# Side-chain changes in a minibinder against YybR

A pair of consecutive prolines in a loop marked the binding site on YybR, a putative bacterial HTH-type transcriptional regulator. The site also took in nonpolar side chains from the flanking strands and several arginines.

Target sequence: MRIKRLDGKSGCAVEITLSVIGGLWKPLILFHLLHGKKRFMELTRLMPNTTQRMLTLQLRELEADGVIERHMFPQVPPKVEYTLTPLGKSLAPVLISLRDWGQSYRERELSNQQSEVIDA

Starting 71-residue minibinder: DKEEYYETLESLKDFFMTAVMDAPDISVEGAEENLKFLEIILEQIENEELKKIQKAFVETYKAMVEAKKAQ

Predicted starting complex, target first:
């Protein structure tokens, strides 16, 4: 069972947030789900750098934390779909801020590399 | 057609994998419910190749359920 701290005794609630969405894969899964429901295989194609086993574990943990839902439809073709819960949707500003910061950081780093080439 | 075949196959694999990945953590009753879902899907398939594939998925999952009951 995953240990989760809810008391914030480390001095910052960021620890609580990271206990729910921390790691490389969970924020990426949640970000893709902001764009609508996804099937498992769609997520694997969007995230080719992870394994199916790791993706399954991450989805299970997000479901257990109440930020996503899984819907199974035993029809032909069958469907298994993942969506954000209302709690999961409330993470949208956080996820967008993560993306925006990352984009700015990348631009800064590319600009530094370009300046170094010119100066050399 | 060819595109519909592969889309259905991908969906069958997706559903089966979801059920398999649940199995260690759910109850025997939950596993039996997943098996029922897999059987409901099998009964609705008309394409012979897809039916053979789904039948193999059902047989595999049934064995997993039986192993779980024996614990």
């Amino acid at each position: 069972m995953r240990i989760k701290r809810l008391d914030g005794k480390s001095g910052c609630a960021v620890e609580i947030t990271l206990s729910v969405i921390g790691g490389l894969w969970k924020p990426l899964i949640l970000f893709h789900l902001l764009h609508g429901k996804k099937r498992f295989m769609e997520l694997t194609r969007l995230m080719p750098n992870t394994t199916q086993r790791m993706l399954t574990l991450q989805l299970r943990e997000l479901e257990a934390d109440g930020v996503i839902e899984r819907h199974m439809f035993p029809q032909v073709p069958p469907k298994v779909e993942y969506t954000l819960t209302p709690l999961g949707k409330s993470l949208a500003p956080v996820l967008i801020s993560l993306r925006d910061w990352g984009q700015s950081y990348r631009e800064r780093e590319l600009s530094n590399q370009q300046s170094e080439v010119i100066d050399a | 057609d060819k595109e519909e075949y592969y889309e259905t196959l991908e969906s069958l694999k997706d559903f089966f994998m979801t059920a398999v990945m649940d199995a260690p953590d759910i109850s025997v009753e939950g596993a039996e419910e997943n098996l029922k879902f897999l059987e409901i899907i099998l009964e609705q398939i008309e394409n012979e190749e897809l039916k053979k594939i789904q039948k193999a998925f059902v047989e595999t999952y049934k064995a997993m359920v039986e192993a779980k009951k024996a614990q």

All structures and binding effects described here were computed, and none was measured. Each variant was made from the best design so far, called the baseline, and compared with it. Mutations always refer to the binder, which met the target through two helices and adjoining loops.

## The arginines and the edges of the site

Variant 1, D22K+D25N, replaced two binder aspartates: D22 in helix 1, which formed a salt bridge with target R70, and D25 in the following loop, which paired with target R60. Predicted binding was much weaker, and the model could not place the binder reliably. Removing two negative charges and adding a positive one probably suited these arginines poorly.

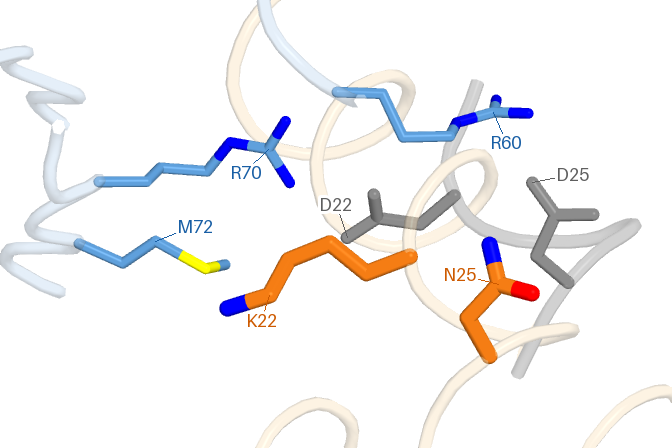
D22K+D25N near target R60, R70 and M72, with old side chains gray, new ones orange and target residues blue. Each close-up shows one of several predicted models, with close polar atoms joined by dashes; the text goes by what most predictions agree on, which may be fewer bonds.

In variant 2, E10R+I45Y, the original E10 in helix 1 only grazed target R45, while the loop residue I45 lay against target V76. Computed binding went down sharply, leaving no dependable structure. Repulsion between arginines and crowding by the tyrosine were both possible causes.

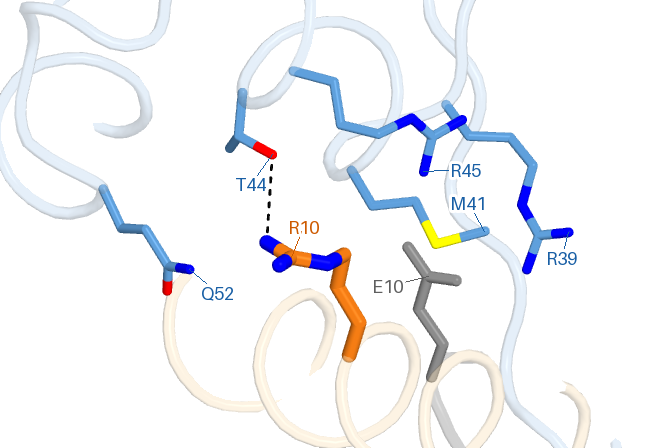
E10R with target R39, M41, T44, R45 and Q52.

Variant 3, S11A+D22N, altered a helix 1 serine that hydrogen-bonded to target R39 and touched P78, along with the aspartate paired with target R70. The combination was predicted to destabilize the complex. A11 rested on target P77 and P78, and N22 merely brushed R60 and R70, so the loss of either polar interaction could have been responsible.

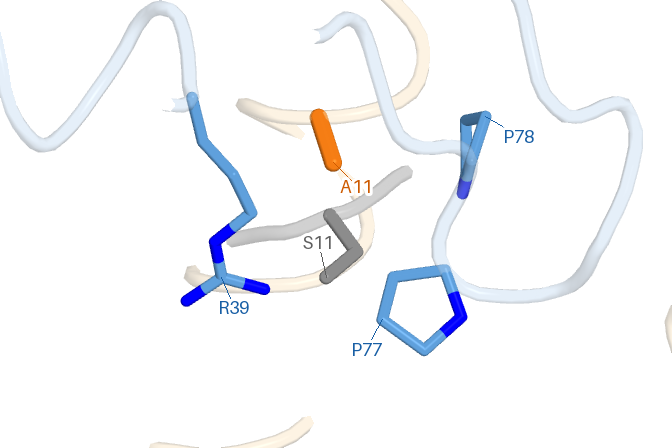
S11A beside target R39, P77 and P78.

## Around the proline-rich loop

T8V+I41L, variant 4, involved both binder helices: T8 in helix 1 contacted target P77, and I41 in helix 2 contacted target P74 and P78. By the model, this design was far less likely to bind, and its position was uncertain. Both substitutions roughly preserved size, which hinted that the threonine hydroxyl or the isoleucine branching mattered.

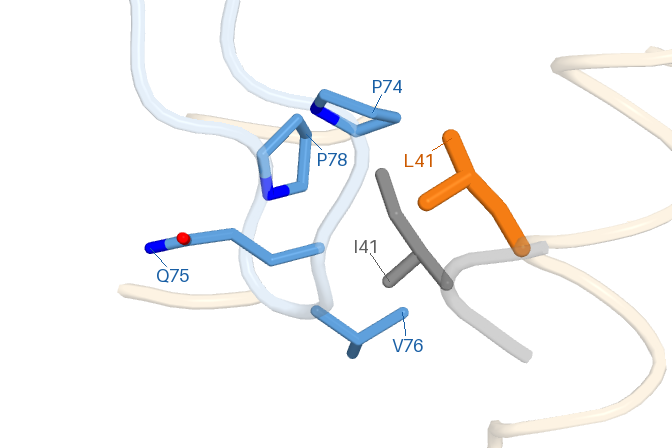
I41L beside target P74, Q75, V76 and P78.

Variant 5 carried L12Q+F15L in helix 1, where L12 touched target P78 and F15 lay among target M72, P74, P78 and V80. The pair was computed to be strongly unfavorable. No reliable arrangement emerged, but a polar amide and a smaller side chain would presumably have covered this nonpolar patch less well.

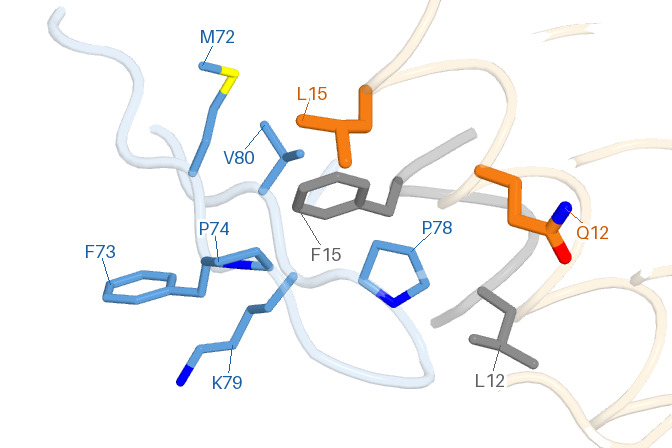
L12Q+F15L with target M72, P74, P78, V80 and neighbors.

Variant 6, I41L+Q44K, changed the isoleucine on target P74 and P78 and a helix 2 glutamine that hydrogen-bonded to the P74 backbone. Predicted binding was weaker, and the new contacts could not be assigned with confidence. Leucine may have fitted the prolines poorly, or lysine may have failed to replace the hydrogen bond.

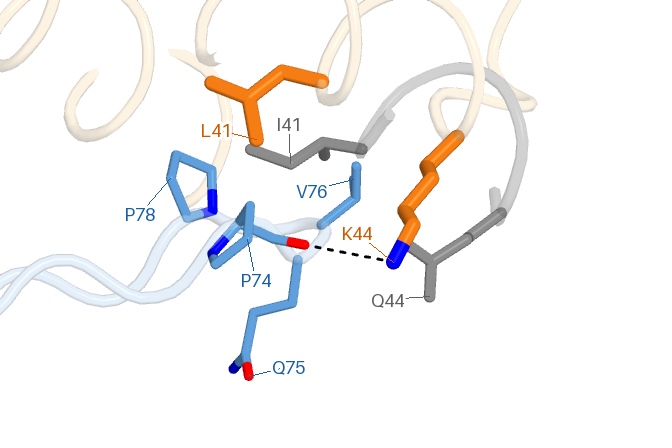
I41L+Q44K near target P74, Q75, V76 and P78.

Variant 7, S11F+F15Y, enlarged the serine that contacted target R39 and P78 and added a hydroxyl to the ring on the nonpolar patch. Computed binding fell steeply, with no well-defined complex. Phenylalanine could not have kept the serine's hydrogen bond, and either new side chain may have crowded the target loop.

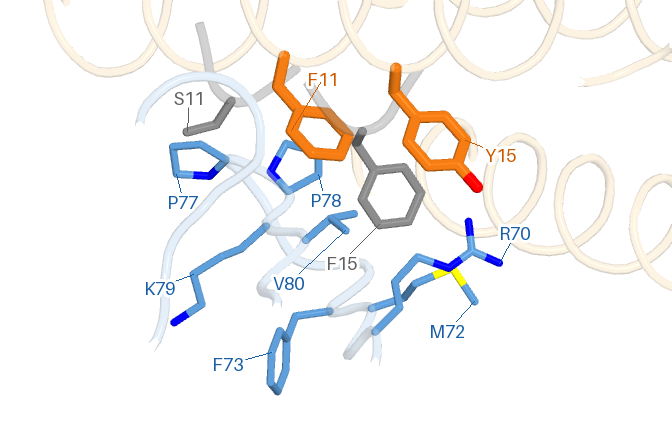
S11F+F15Y with target M72, P77, P78, V80 and neighbors.

Variant 8 was the single mutation I41E, at the binder's contact with target P74 and P78. It was predicted to destabilize the complex greatly, and the model settled on no clear placement. The likely cost was burying a carboxylate against proline rings, which offer it no hydrogen-bond donor.

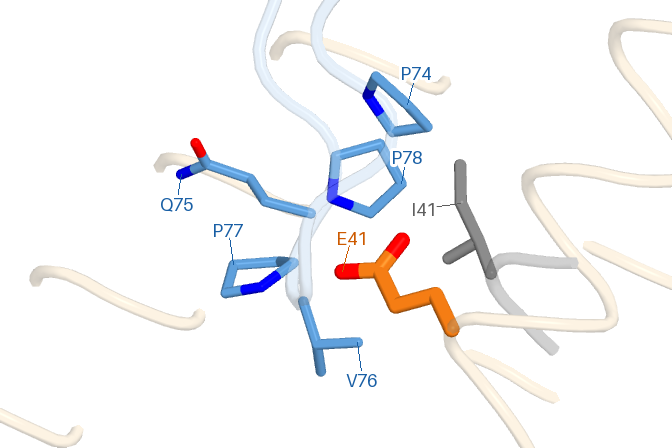
I41E beside the target loop from P74 to P78.

In variant 9, D14H+I41M, the same isoleucine changed together with D14, a helix 1 residue lying against target M41. Predicted binding was essentially unchanged. H14 contacted target F40, T56 and V80 and hydrogen-bonded to T56 and Y82, while the new methionine covered target P74, V76 and P78. Binder E7 also reached target M41 and formed a salt bridge with R45, and binder E10 met target Q52. A flexible nonpolar residue seemed tolerable at binder position 41, but it was unclear why the added contacts brought no gain.

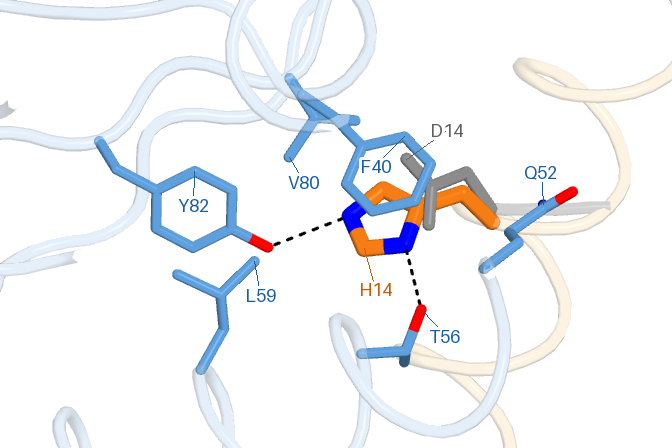
D14H near target F40, T56, V80 and Y82, with the old binder laid onto the new pose.

Variant 10, E10A+F15Y, trimmed the glutamate that grazed target R45 and again altered the ring on target M72, P74, P78 and V80. The model found it less likely to bind and gave no trustworthy geometry. As in variant 7, the tyrosine hydroxyl may have been ill suited to a nonpolar contact, although F15Y was never tested alone.

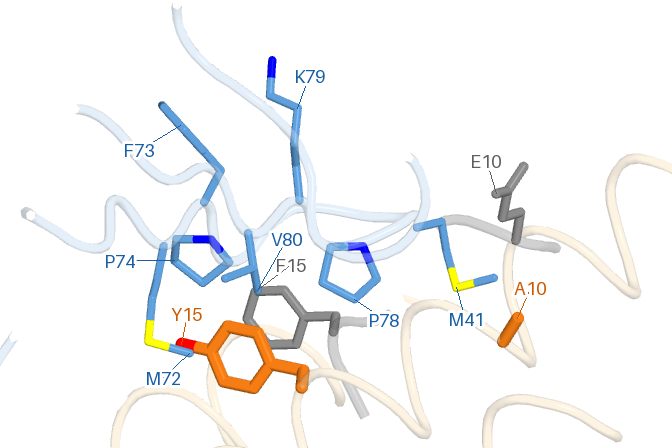
E10A+F15Y with target M41, M72, P74, P78, V80 and neighbors.

## Along the first binder helix

Variant 11 combined T8P+M21H. T8 had touched target P77, while M21 lay on target T56 and hydrogen-bonded through its backbone to target R60. The result was computed to be highly unfavorable, and the binding mode was unresolved. Proline may have distorted helix 1, or histidine may have been too polar a substitute for methionine.

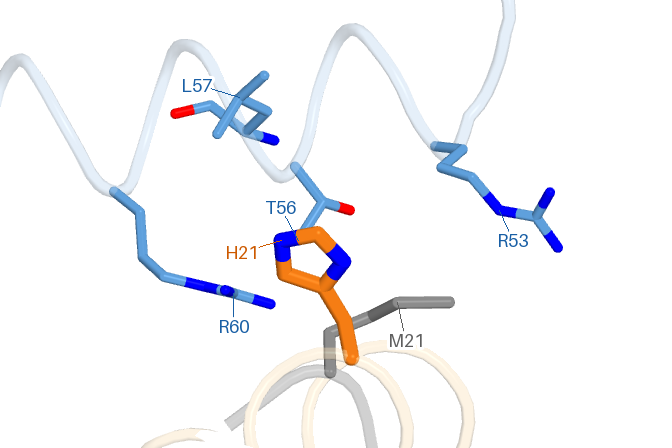
M21H near target R53, T56, L57 and R60, with the variant laid onto the earlier design's pose.

Variant 12 carried D22N alone, at the salt bridge to target R70. Computed binding went down. N22 kept only marginal contact with target R60 and R70, and because asparagine is close to aspartate in size, the missing charge was the likely cause.

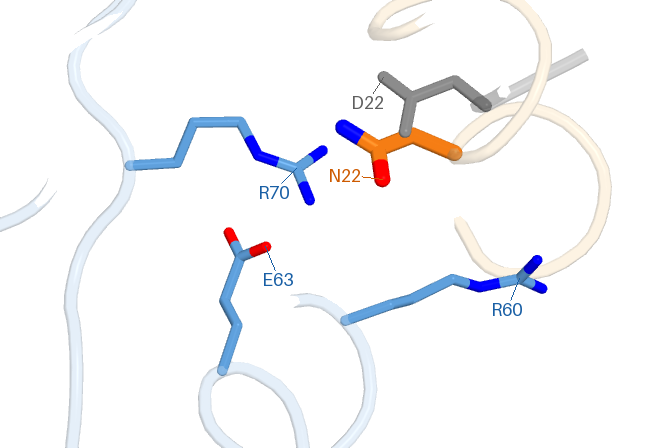
D22N with target R60, E63 and R70.

Variant 13, M21I+D22N, changed that aspartate and the methionine that contacted target T56 and R60. Predicted binding was weaker than the baseline's. I21 still touched target T56 but lost the backbone hydrogen bond, whereas N22 lay against target R60 and hydrogen-bonded to it. This neutral contact apparently did not make up for the lost interactions.

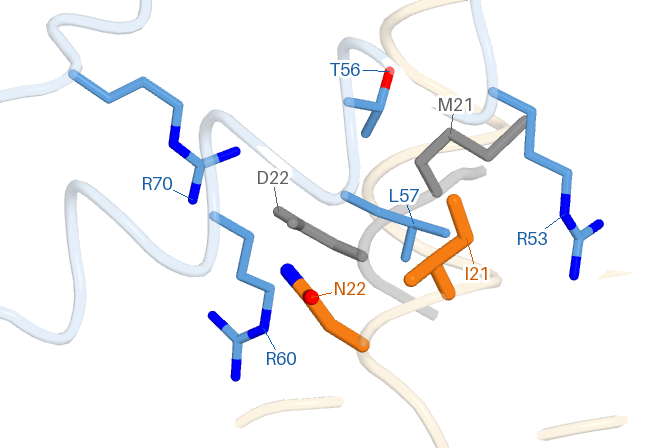
M21I+D22N beside target R53, T56, L57, R60 and R70.

Variant 14, L12M+M17L, altered the leucine on target P78 and a methionine that scarcely reached target Q52. The pair was predicted to stabilize the complex, and this design replaced the starting one as the baseline. M12 stayed on target P78, and L17 lightly touched target Q52, R53 and T56. Better nonpolar fit was plausible, but such similar contacts did not explain the gain or show which mutation supplied it.

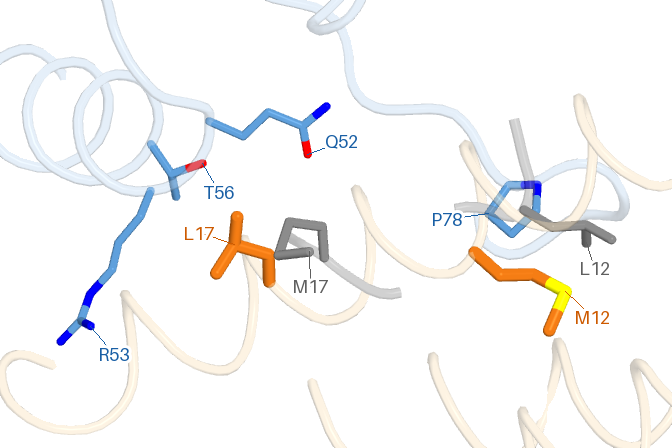
L12M+M17L with target Q52, R53, T56 and P78.

Variant 15 added T8Y to this baseline, at the threonine that had rested on target P77. Computed binding dropped markedly, and no credible complex was obtained. The ring may have been too bulky. Together with the variants containing valine or proline, this suggested that the position favored a small polar residue.

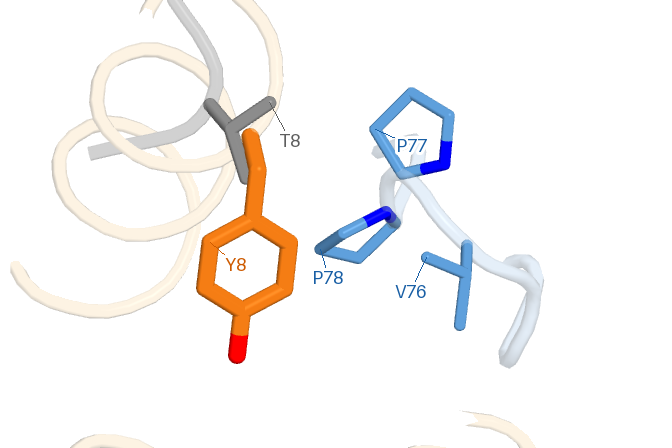
T8Y beside target V76, P77 and P78.

Variant 16, D14E+D22E, lengthened two acidic side chains. In the current baseline, D14 touched target F40, and D22 lay against target R60 and formed salt bridges with R60 and R70. Predicted binding was stronger, and both mutations were carried forward. E14 formed a salt bridge with target R39, hydrogen-bonded to the F40 backbone and contacted F40 and M41, while E22 kept only R60 as its partner. The binder shifted: S11 regained its hydrogen bond to target R39, T18 met target F40 and T56, and F15 left target P74 and P78. Extra reach with the charge preserved probably helped, though neither mutation was isolated.

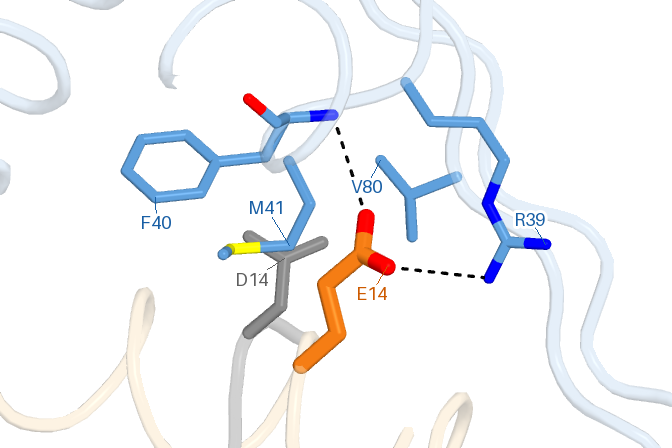
D14E with target R39, F40, M41 and V80.

Variant 17, M21L, replaced a methionine that by then lay against target Q52 and R53. The mutation was computed to be favorable and joined the baseline. L21 kept both contacts and added target T56, suggesting that leucine's shape matched this face of the target helix more closely.

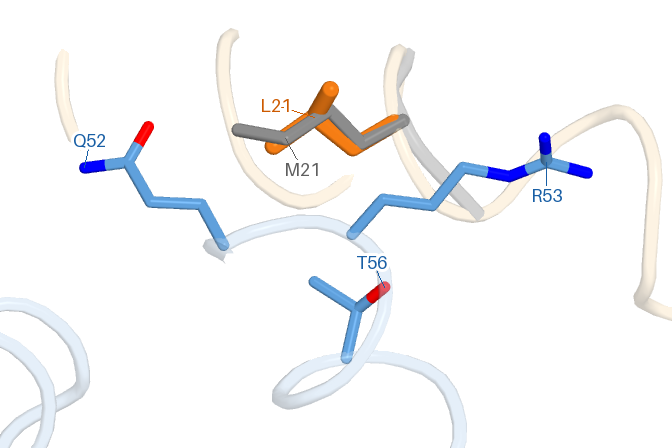
M21L beside target Q52, R53 and T56.

In variant 18, T18V+K36N, the threonine had contacted target F40 and T56, whereas K36 in helix 2 had no persistent partner on the target. Computed binding went up, and both mutations were kept. V18 touched only target F40, and N36 likewise made no lasting target contact. Binder E14 gained packing against target R39, and the L21 backbone hydrogen-bonded to target R53. A methyl in place of a hydroxyl may have suited the F40 ring, but an indirect effect of K36N could not be excluded.

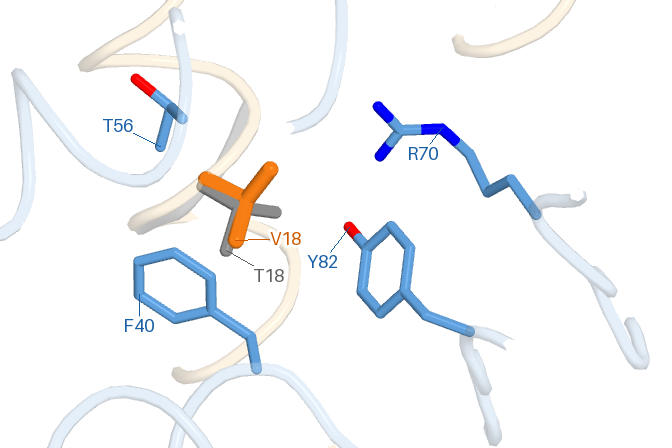
T18V with target F40, T56, R70 and Y82.

## The interface as a whole

The best design was variant 18, which carried L12M+D14E+M17L+T18V+M21L+D22E+K36N. Its predicted binding was much stronger than that of the starting design, and its interface was modelled with confidence.

Final sequence: DKEEYYETLESMKEFFLVAVLEAPDISVEGAEENLNFLEIILEQIENEELKKIQKAFVETYKAMVEAKKAQ

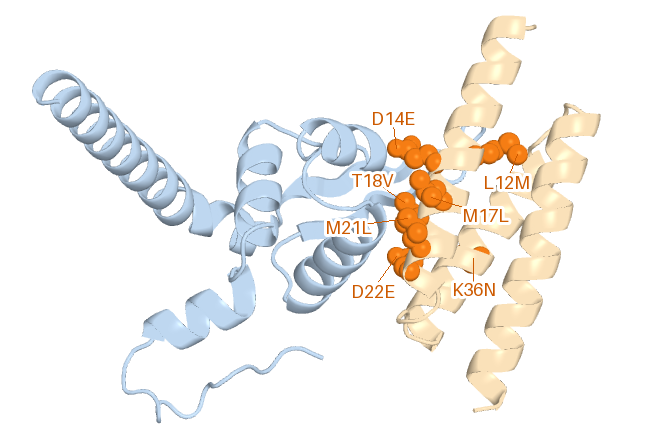
The final complex, with the target pale blue, the binder pale orange and side chains that differ from the start as orange spheres.

The predictions favored acidic binder residues facing the target's arginines: E14 at R39, E22 at R60 and R70, and D25 at R53. They also favored nonpolar side chains along helix 1, with M12 on target P78, F15 on target M72 and V80, V18 on target F40, and L21 on target Q52, R53 and T56. From helix 2, F37, I40 and I41 covered the proline-rich loop, and Q44 hydrogen-bonded to its backbone. The small polar residues T8 and S11 remained beside the paired prolines.

The clearest changes to avoid, each tested alone, were neutralizing binder position 22, placing an acid at position 41 and placing a large ring at position 8. Replacements of S11 or F15, and leucine at position 41, were disfavored too, but were tested only in combinations. Overall, the model preferred closely fitted nonpolar side chains at the prolines and carboxylates that could reach the arginines.